# Mutating an antibody Fv against vitellogenin-1

The target is vitellogenin-1 (vit-1) from Caenorhabditis elegans.

Target sequence: SVCKVQKNQIRTFDDVLYNTPLTTCYSLIAKDCSEEPTFAVLSKKTEKNSEEMIIKVIRGEQEIVAQLQNEEIRVKVDGKKILSEDYSAHQIERLGESDIVIELPEGEVRFDGYTIKTQLPSYSRKNQLCGLCGNNDDESTNEFYTSDNTETKDIEEFHRSYLLKNEECE

Starting Fv (numbered sequentially along each chain, with H: marking heavy and L: light): VH: EVQLVQSGAEVKKPGSSVKVSCKASGGTFSNYAISWVRQAPGQGLEWMGVIIPIFGTANYAQKFQGRVTITADESTSTAYMELSSLRSEDTAVYYCARGKYRGYYFDYWGQGTLVTVSS VL: NFMLTQPHSVSESPGKTVTISCTRSSGSIASYYVQWYQQRPGSAPTTVIYEDNQRPSGVPDRFSGSIDSSSNSASLTISGLKTEDEADYYCQSYDSSTHWVVFGGGTKLTVL

The two are predicted to dock like this:
Amino acid sequence: SVCKVQKNQIRTFDDVLYNTPLTTCYSLIAKDCSEEPTFAVLSKKTEKNSEEMIIKVIRGEQEIVAQLQNEEIRVKVDGKKILSEDYSAHQIERLGESDIVIELPEGEVRFDGYTIKTQLPSYSRKNQLCGLCGNNDDESTNEFYTSDNTETKDIEEFHRSYLLKNEECE
Amino acid sequence: EVQLVQSGAEVKKPGSSVKVSCKASGGTFSNYAISWVRQAPGQGLEWMGVIIPIFGTANYAQKFQGRVTITADESTSTAYMELSSLRSEDTAVYYCARGKYRGYYFDYWGQGTLVTVSS
Amino acid sequence: NFMLTQPHSVSESPGKTVTISCTRSSGSIASYYVQWYQQRPGSAPTTVIYEDNQRPSGVPDRFSGSIDSSSNSASLTISGLKTEDEADYYCQSYDSSTHWVVFGGGTKLTVL
């Protein structure tokens, strides 16, 4: 299953397409919402009217932040810049100057500054995923569950429930 | 070989506007970011803002918000910086500089354009 | 926003080594790449170091850059000084959260 985020659109793990303009506040894209979470993927816009994004991946106790700078992906691990020759030590693969893959426990995230592709095995943790990418349960009708696991048909309510709003972003 | 060629020196009165051009030659323009950096006499470098022509987006330093407009014309490989409401402290050499994508490191600089603001 | 502080001037004899510091006022110097530009009188700047310690093609290997997290500073080191190295030198960094470019105040290098 693949969830794709680009151009203010999300195609969920269950192949549902909807418009959700990300903001300069982080939104939860996909998370292991089991009793023992193993990863979370978050994203925000670099600025209000940009299609360019910043991605944050939480993997175990490690935080990975990536964004495009000067046509190259720049990566920080736990706040420290790392060089591309050190990516493999952090389970990160550079596919090109602007394209990386970040390993997850049972999948991967591919990011190039403008597109986020989160890929998980189809058999992995059904109904235990949460976020804007849906729950990966092979049912398109139950994909709009808010962060408190309440079903909604209102896409704005759904999006707001995964938005991490604070004083420094909009 | 890539070159950035800027428009010539200008003398302006306070309260007027200036528009400086920066033409890229010897290569394509749209895949790069163009920043504008100024330098007052005897002073250091001051970043004003950037445009990424392929996305058409511009971003400005807070000091210049509301007074500066940076634009690009892909068909002529030319970027423009317009500074309005000129004051005597805007007297400076204005440089354009090219960087990959967001322009956060500059690989080529224009020759500079002296703008003198005096009554 | 943060500031990058450089010494106003440095001088050293031909053949010797000089180090120009660039200290960041808030946040970590190691969080963002640092560039160094050389500017000779009457000329546009040129890049001598990018991404902390990389040299563009054509820049001699006697130019080097480094980062010191403990002093929260970057350094440009020029060994085997030559008279043509006499110039102003600027460090530069970037803040991804605001998308702003910050230059240091500049250092005048005199080769006596």

All structures and binding changes described here are computational predictions, not experimental observations.

## 1. Mutant H:I54F/H:Y104S

With H:I54F/H:Y104S, predicted engagement of the target stays as poor as in the starting Fv. The mutations enlarge a hydrophobic side chain in CDR-H2 and remove an aromatic ring from CDR-H3. Neither Fv can be placed reliably on the target, so the starting design remains the parent sequence.

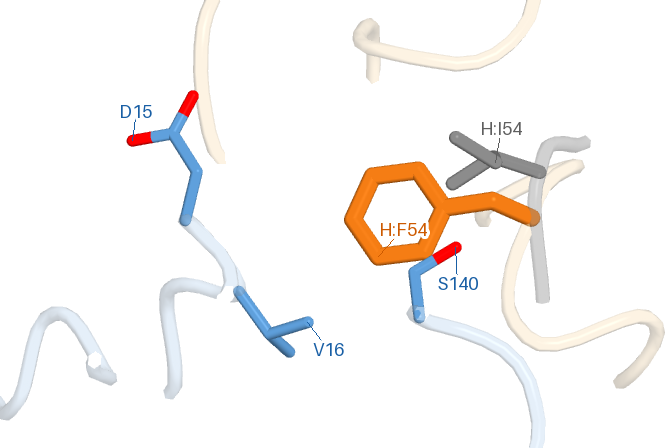
H:I54F near target D15, V16 and S140, with the old binder overlaid on the new pose (old side chain gray, new orange, target residues blue). Here and below, any dashes link polar atoms that lie close in one sampled model; only those that persist from model to model count as bonds in the text.

## 2. Mutant H:N31D

For H:N31D, the predicted change in binding is nil. Aspartate adds a negative charge to CDR-H1 while keeping roughly the shape of asparagine. No credible binding mode emerges, and the mutation is set aside.

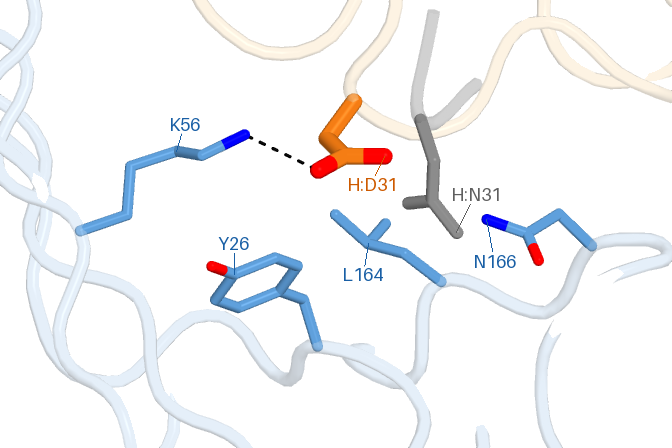
H:N31D overlaid on the new pose, near target Y26, K56, L164 and N166.

## 3. Mutant H:N31T/H:Y104S

Computed binding for H:N31T/H:Y104S is unaltered and still poor. Small hydroxyl side chains in CDR-H1 and CDR-H3 leave the placement of the Fv uncertain, with no dependable contacts to interpret. The parent sequence stands.

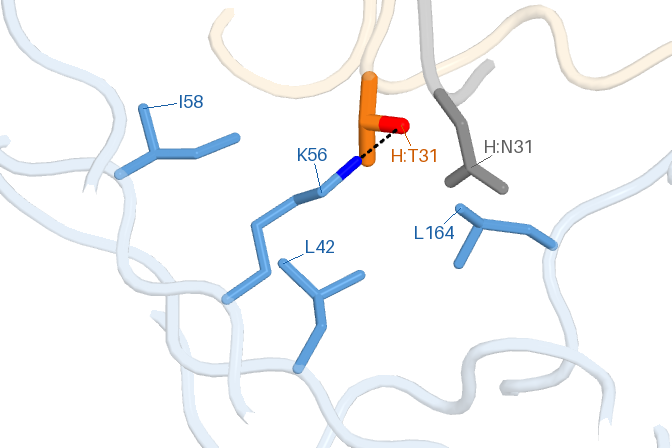
H:N31T overlaid on the new pose, near target L42, K56, I58 and L164.

## 4. Mutant H:G27Y/H:Y104S

H:G27Y/H:Y104S on the binder leaves predicted binding level with the parent sequence. CDR-H1 gains a ring in place of a flexible glycine and CDR-H3 loses one, but the complex remains ill defined. Neither mutation is kept.

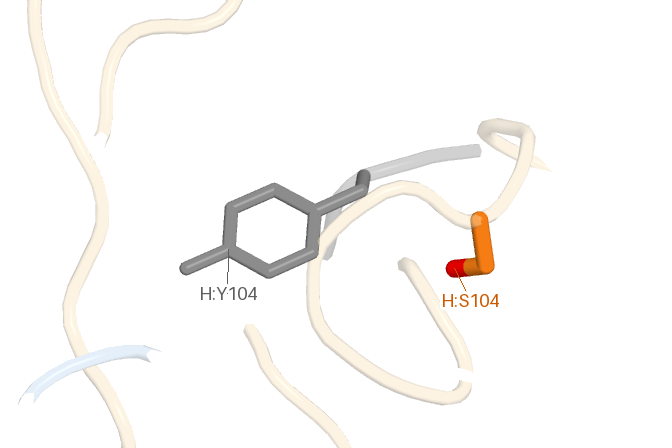
H:Y104S overlaid on the new pose, with no target residue close enough to draw.

## 5. Mutant H:N31D/L:Y32H

The H:N31D/L:Y32H mutant appears, in the model, to bind far more strongly than the parent sequence. The Fv now adopts a defined position. H:D31 forms a salt bridge with target K56 and rests against target Y26. In CDR-L1, L:H32 hydrogen-bonds to the backbone of target D78 and lies against target K80.

Mutant 2 differs only at L:32, so L:Y32H makes the difference when H:D31 is present. Tyrosine may be too bulky to sit well beside this target loop. Both mutations enter the parent sequence.

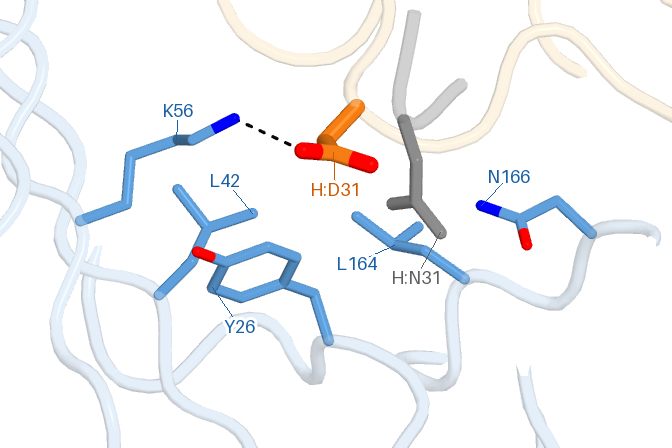
H:N31D overlaid on the new pose, near target Y26, L42, K56, L164 and N166.

## 6. Mutant H:Y104S/L:H32Y

Adding H:Y104S/L:H32Y is expected to make binding far weaker. In the parent sequence, H:Y104 touches target D78 and G79, while L:H32 holds the same loop at target D78 and K80. The mutant has no reliable placement and is discarded. Mutant 2 suggests that restoring L:Y32 is enough to cause this, leaving the cost of serine unknown.

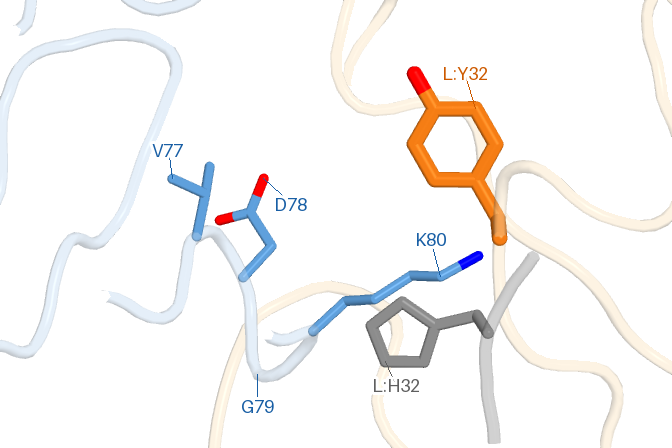
L:H32Y beside target V77, D78, G79 and K80.

## 7. Mutant H:D31R/H:Y104S/L:H32Y

Predicted engagement of the target wanes sharply with H:D31R/H:Y104S/L:H32Y. The defined binding mode disappears, and the parent sequence is retained. Arginine replaces the acidic partner of target K56 with a like charge, but it cannot be blamed, because the other two mutations already produce a large loss.

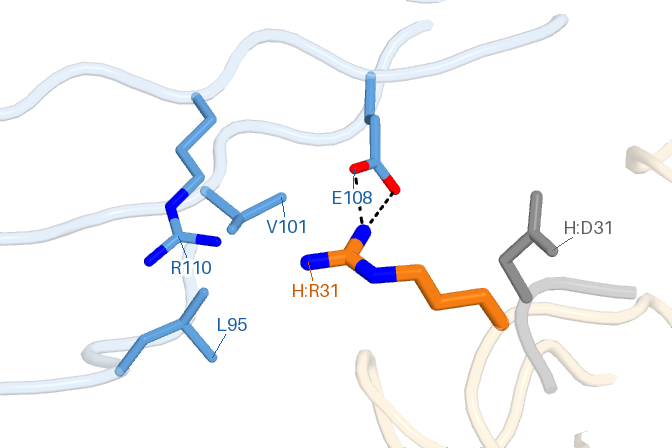
H:D31R overlaid on the new pose, near target L95, V101, E108 and R110.

## 8. Mutant H:D31Y/H:Y104S/L:H32Y

For H:D31Y/H:Y104S/L:H32Y, the predicted change in binding is a large decrease. Tyrosine cannot form the salt bridge to target K56, and the Fv again lacks a trustworthy position. The mutant is dropped, but since it contains the damaging pair from mutant 6, it says little about H:31.

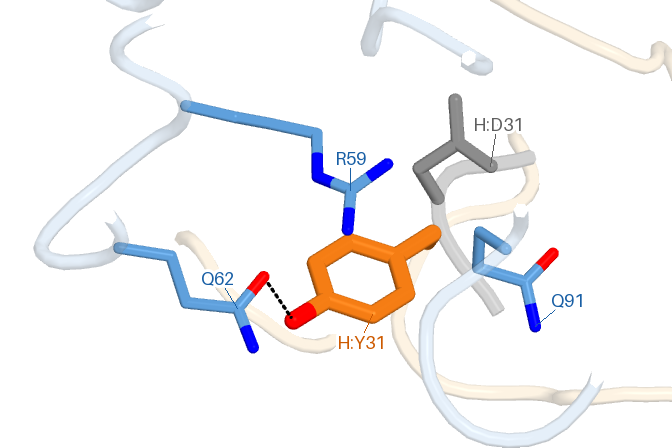
H:D31Y overlaid on the new pose, near target R59, Q62 and Q91.

## 9. Mutant H:T28P/H:V50S/H:Y105A

Computed binding for H:T28P/H:V50S/H:Y105A is tighter. In CDR-H1, H:T28 hydrogen-bonds to the backbone of target K165, whereas H:P28 lies against target N166 and E168. The backbones of H:G27 and H:D31 gain hydrogen bonds to target E167 and K56, respectively, and H:D31 reaches target L164. In exchange, H:V2, H:S30 and H:Y32 lose interactions with the same target loop.

Proline may stiffen CDR-H1 in a suitable shape. H:50 in CDR-H2 and H:105 in CDR-H3 make no lasting target contact before or after, but their smaller side chains could let the loops shift. No single mutation earns the credit, and all three are carried forward.

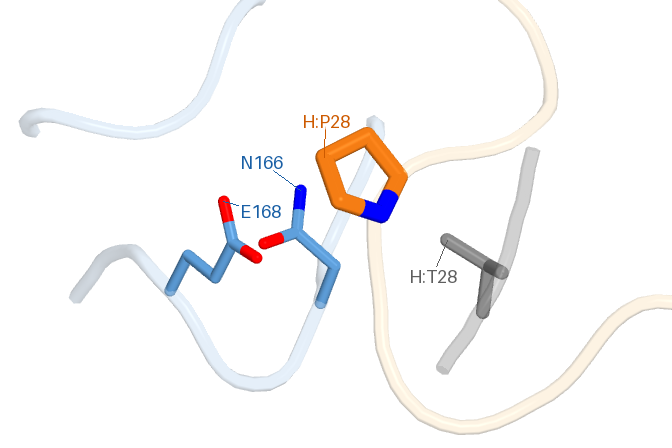
H:T28P overlaid on the new pose, near target N166 and E168.

## 10. Mutant H:Y104S/L:H32N/L:W100L

H:Y104S/L:H32N/L:W100L on the binder lowers predicted binding relative to the parent sequence. H:Y104 grazes target G79, and serine loses that contact. L:N32 gives up histidine's hydrogen bond to target D78 and only brushes target K80. L:100, in CDR-L3, has no persistent target contact either way.

Elsewhere, H:I52 and H:Y101 leave target E63, and the H:D31 backbone releases target K56. A new salt bridge from H:R102 to target E61 and a hydrogen bond from the L:S31 backbone to target K80 apparently do not compensate. The three effects cannot be separated here, and no mutation is kept.

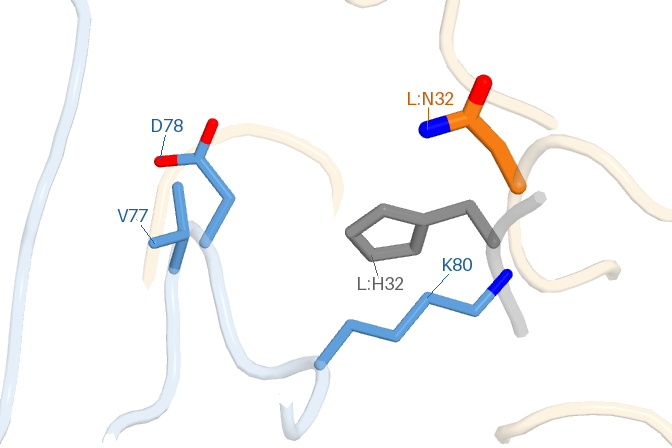
L:H32N beside target V77, D78 and K80.

## 11. Mutant H:D31Y

The H:D31Y mutant seems, by prediction, to bind about as strongly as the parent sequence. The salt bridge and backbone hydrogen bond to target K56 vanish. Tyrosine keeps contact with target Y26 and L164, reaches target L42 and hydrogen-bonds to target N166. These gains plausibly offset the losses, so a negative charge is not essential here. The parent sequence keeps H:D31.

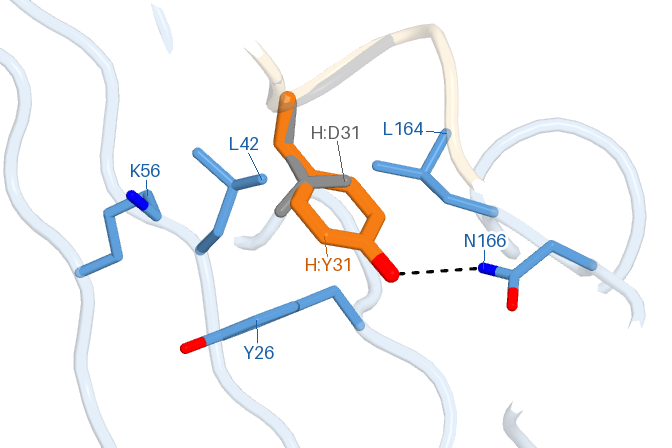
H:D31Y among target Y26, L42, K56, L164 and N166.

## 12. Mutant H:S50A/L:W100L

Adding H:S50A/L:W100L is expected to make no real difference to binding. Neither position steadily touches the target before or after, which may explain why losing a hydroxyl and a large ring is tolerated. L:H99 gains a contact with target Q62 without evident benefit, and the parent sequence stands.

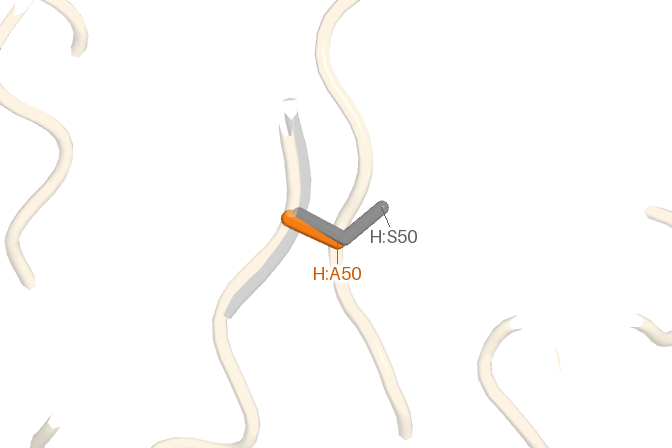
H:S50A, with no target residue close enough to draw.

## 13. Mutant H:G99S

Predicted engagement of the target intensifies slightly with H:G99S. Neither residue makes a stable target contact, but the rest of CDR-H3 adjusts. H:R102 gains a hydrogen bond to the backbone of target G60, and H:G103 pairs backbone to backbone with target D78. H:Y101 trades target D78 for K76, while in CDR-H2, H:I52 leaves target E63.

Serine is less flexible than glycine and may bias the loop toward this arrangement. The mutation joins the parent sequence.

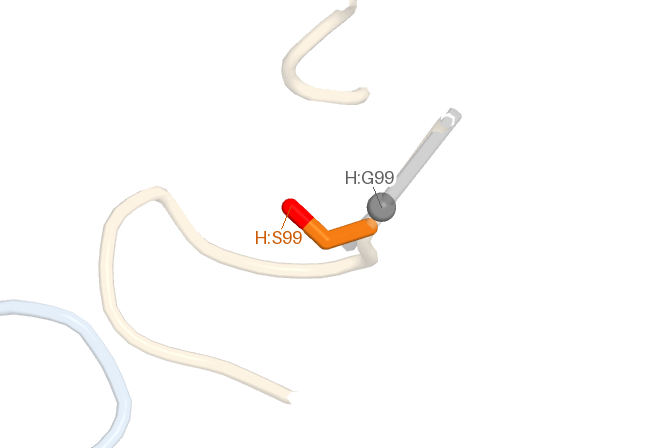
H:G99S, with no target residue close enough to draw.

## 14. Mutant L:H32N/L:W100I

For L:H32N/L:W100I, the predicted change in binding is negligible. Asparagine again loses the bond to target D78 and only skims target K80, while L:100 still has no steady partner. H:R102 loses its bonds to the backbone of target G60 and E61, and H:Y101 shifts from target K76 to D78. Perhaps in compensation, H:I52 regains target E63 and the L:S31 backbone bonds to target K80. Neither mutation is adopted.

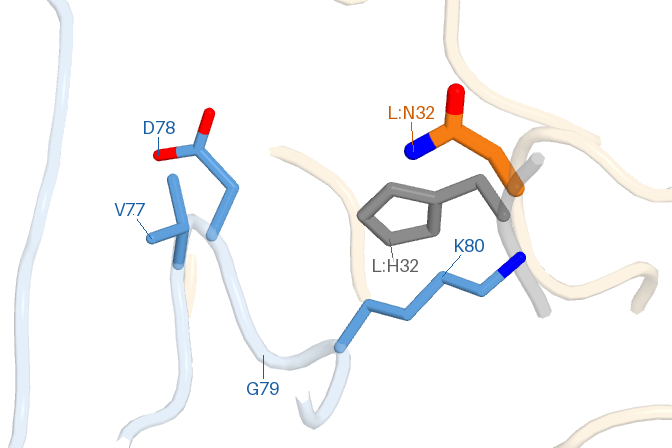
L:H32N beside target V77, D78, G79 and K80.

## 15. Mutant L:H32N

Computed binding for L:H32N alone is essentially unaltered, so the parent sequence stays. The bond to target D78 goes and contact with target K80 thins, while H:I54, H:Y101 and H:R102 lose packing against target L42, K76 and E61, respectively. The contacts gained in mutant 14 reappear.

Histidine's hydrogen bond is thus dispensable, and its advantage over tyrosine may be mainly one of size. Together with mutant 12, this points to H:Y104S as the likely liability in mutant 10, although the backgrounds differ and that mutation is never tested alone.

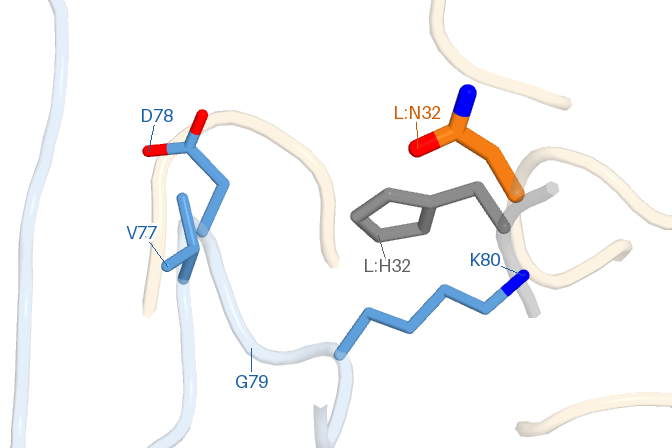
L:H32N beside target V77, D78, G79 and K80.

## The resulting design

Mutant 13 is the best overall and is predicted to bind far more strongly than the starting Fv, through a confidently modelled interface. It carries H:T28P/H:N31D/H:V50S/H:G99S/H:Y105A/L:Y32H.

Final sequence: VH: EVQLVQSGAEVKKPGSSVKVSCKASGGPFSDYAISWVRQAPGQGLEWMGSIIPIFGTANYAQKFQGRVTITADESTSTAYMELSSLRSEDTAVYYCARSKYRGYAFDYWGQGTLVTVSS VL: NFMLTQPHSVSESPGKTVTISCTRSSGSIASHYVQWYQQRPGSAPTTVIYEDNQRPSGVPDRFSGSIDSSSNSASLTISGLKTEDEADYYCQSYDSSTHWVVFGGGTKLTVL

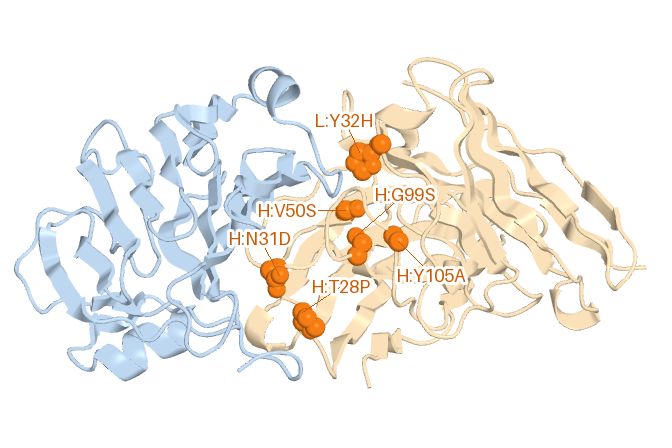
The whole final complex, with the target pale blue, the binder pale orange and the side chains that differ from the start as orange spheres.

## What this target wants from a binder

At the target loop from D78 to K81, the predictions favor a modestly sized polar residue at L:32, either histidine or asparagine. L:Y33, L:Y94 and H:Y104 supply aromatic packing around the same loop.

At H:31, they accept either aspartate, which pairs with target K56, or tyrosine, which extends the packing to target L42. H:P28 is favored as part of a set with the small H:S50 and H:A105.

In CDR-H2, hydrophobic H:I52, H:I54 and H:F55 cover a patch that includes target L28, F39, L42 and I58, although no alternatives are tested in a defined complex. In CDR-H3, aromatic H:Y101 lies across target E63, V65 and K76, and H:R102 donates hydrogen bonds to the backbone of target G60 and E61. Serine at H:99 gives a slight predicted gain, apparently indirectly.

The predictions argue chiefly against tyrosine at L:32 and, more tentatively, against shrinking H:Y104 to serine.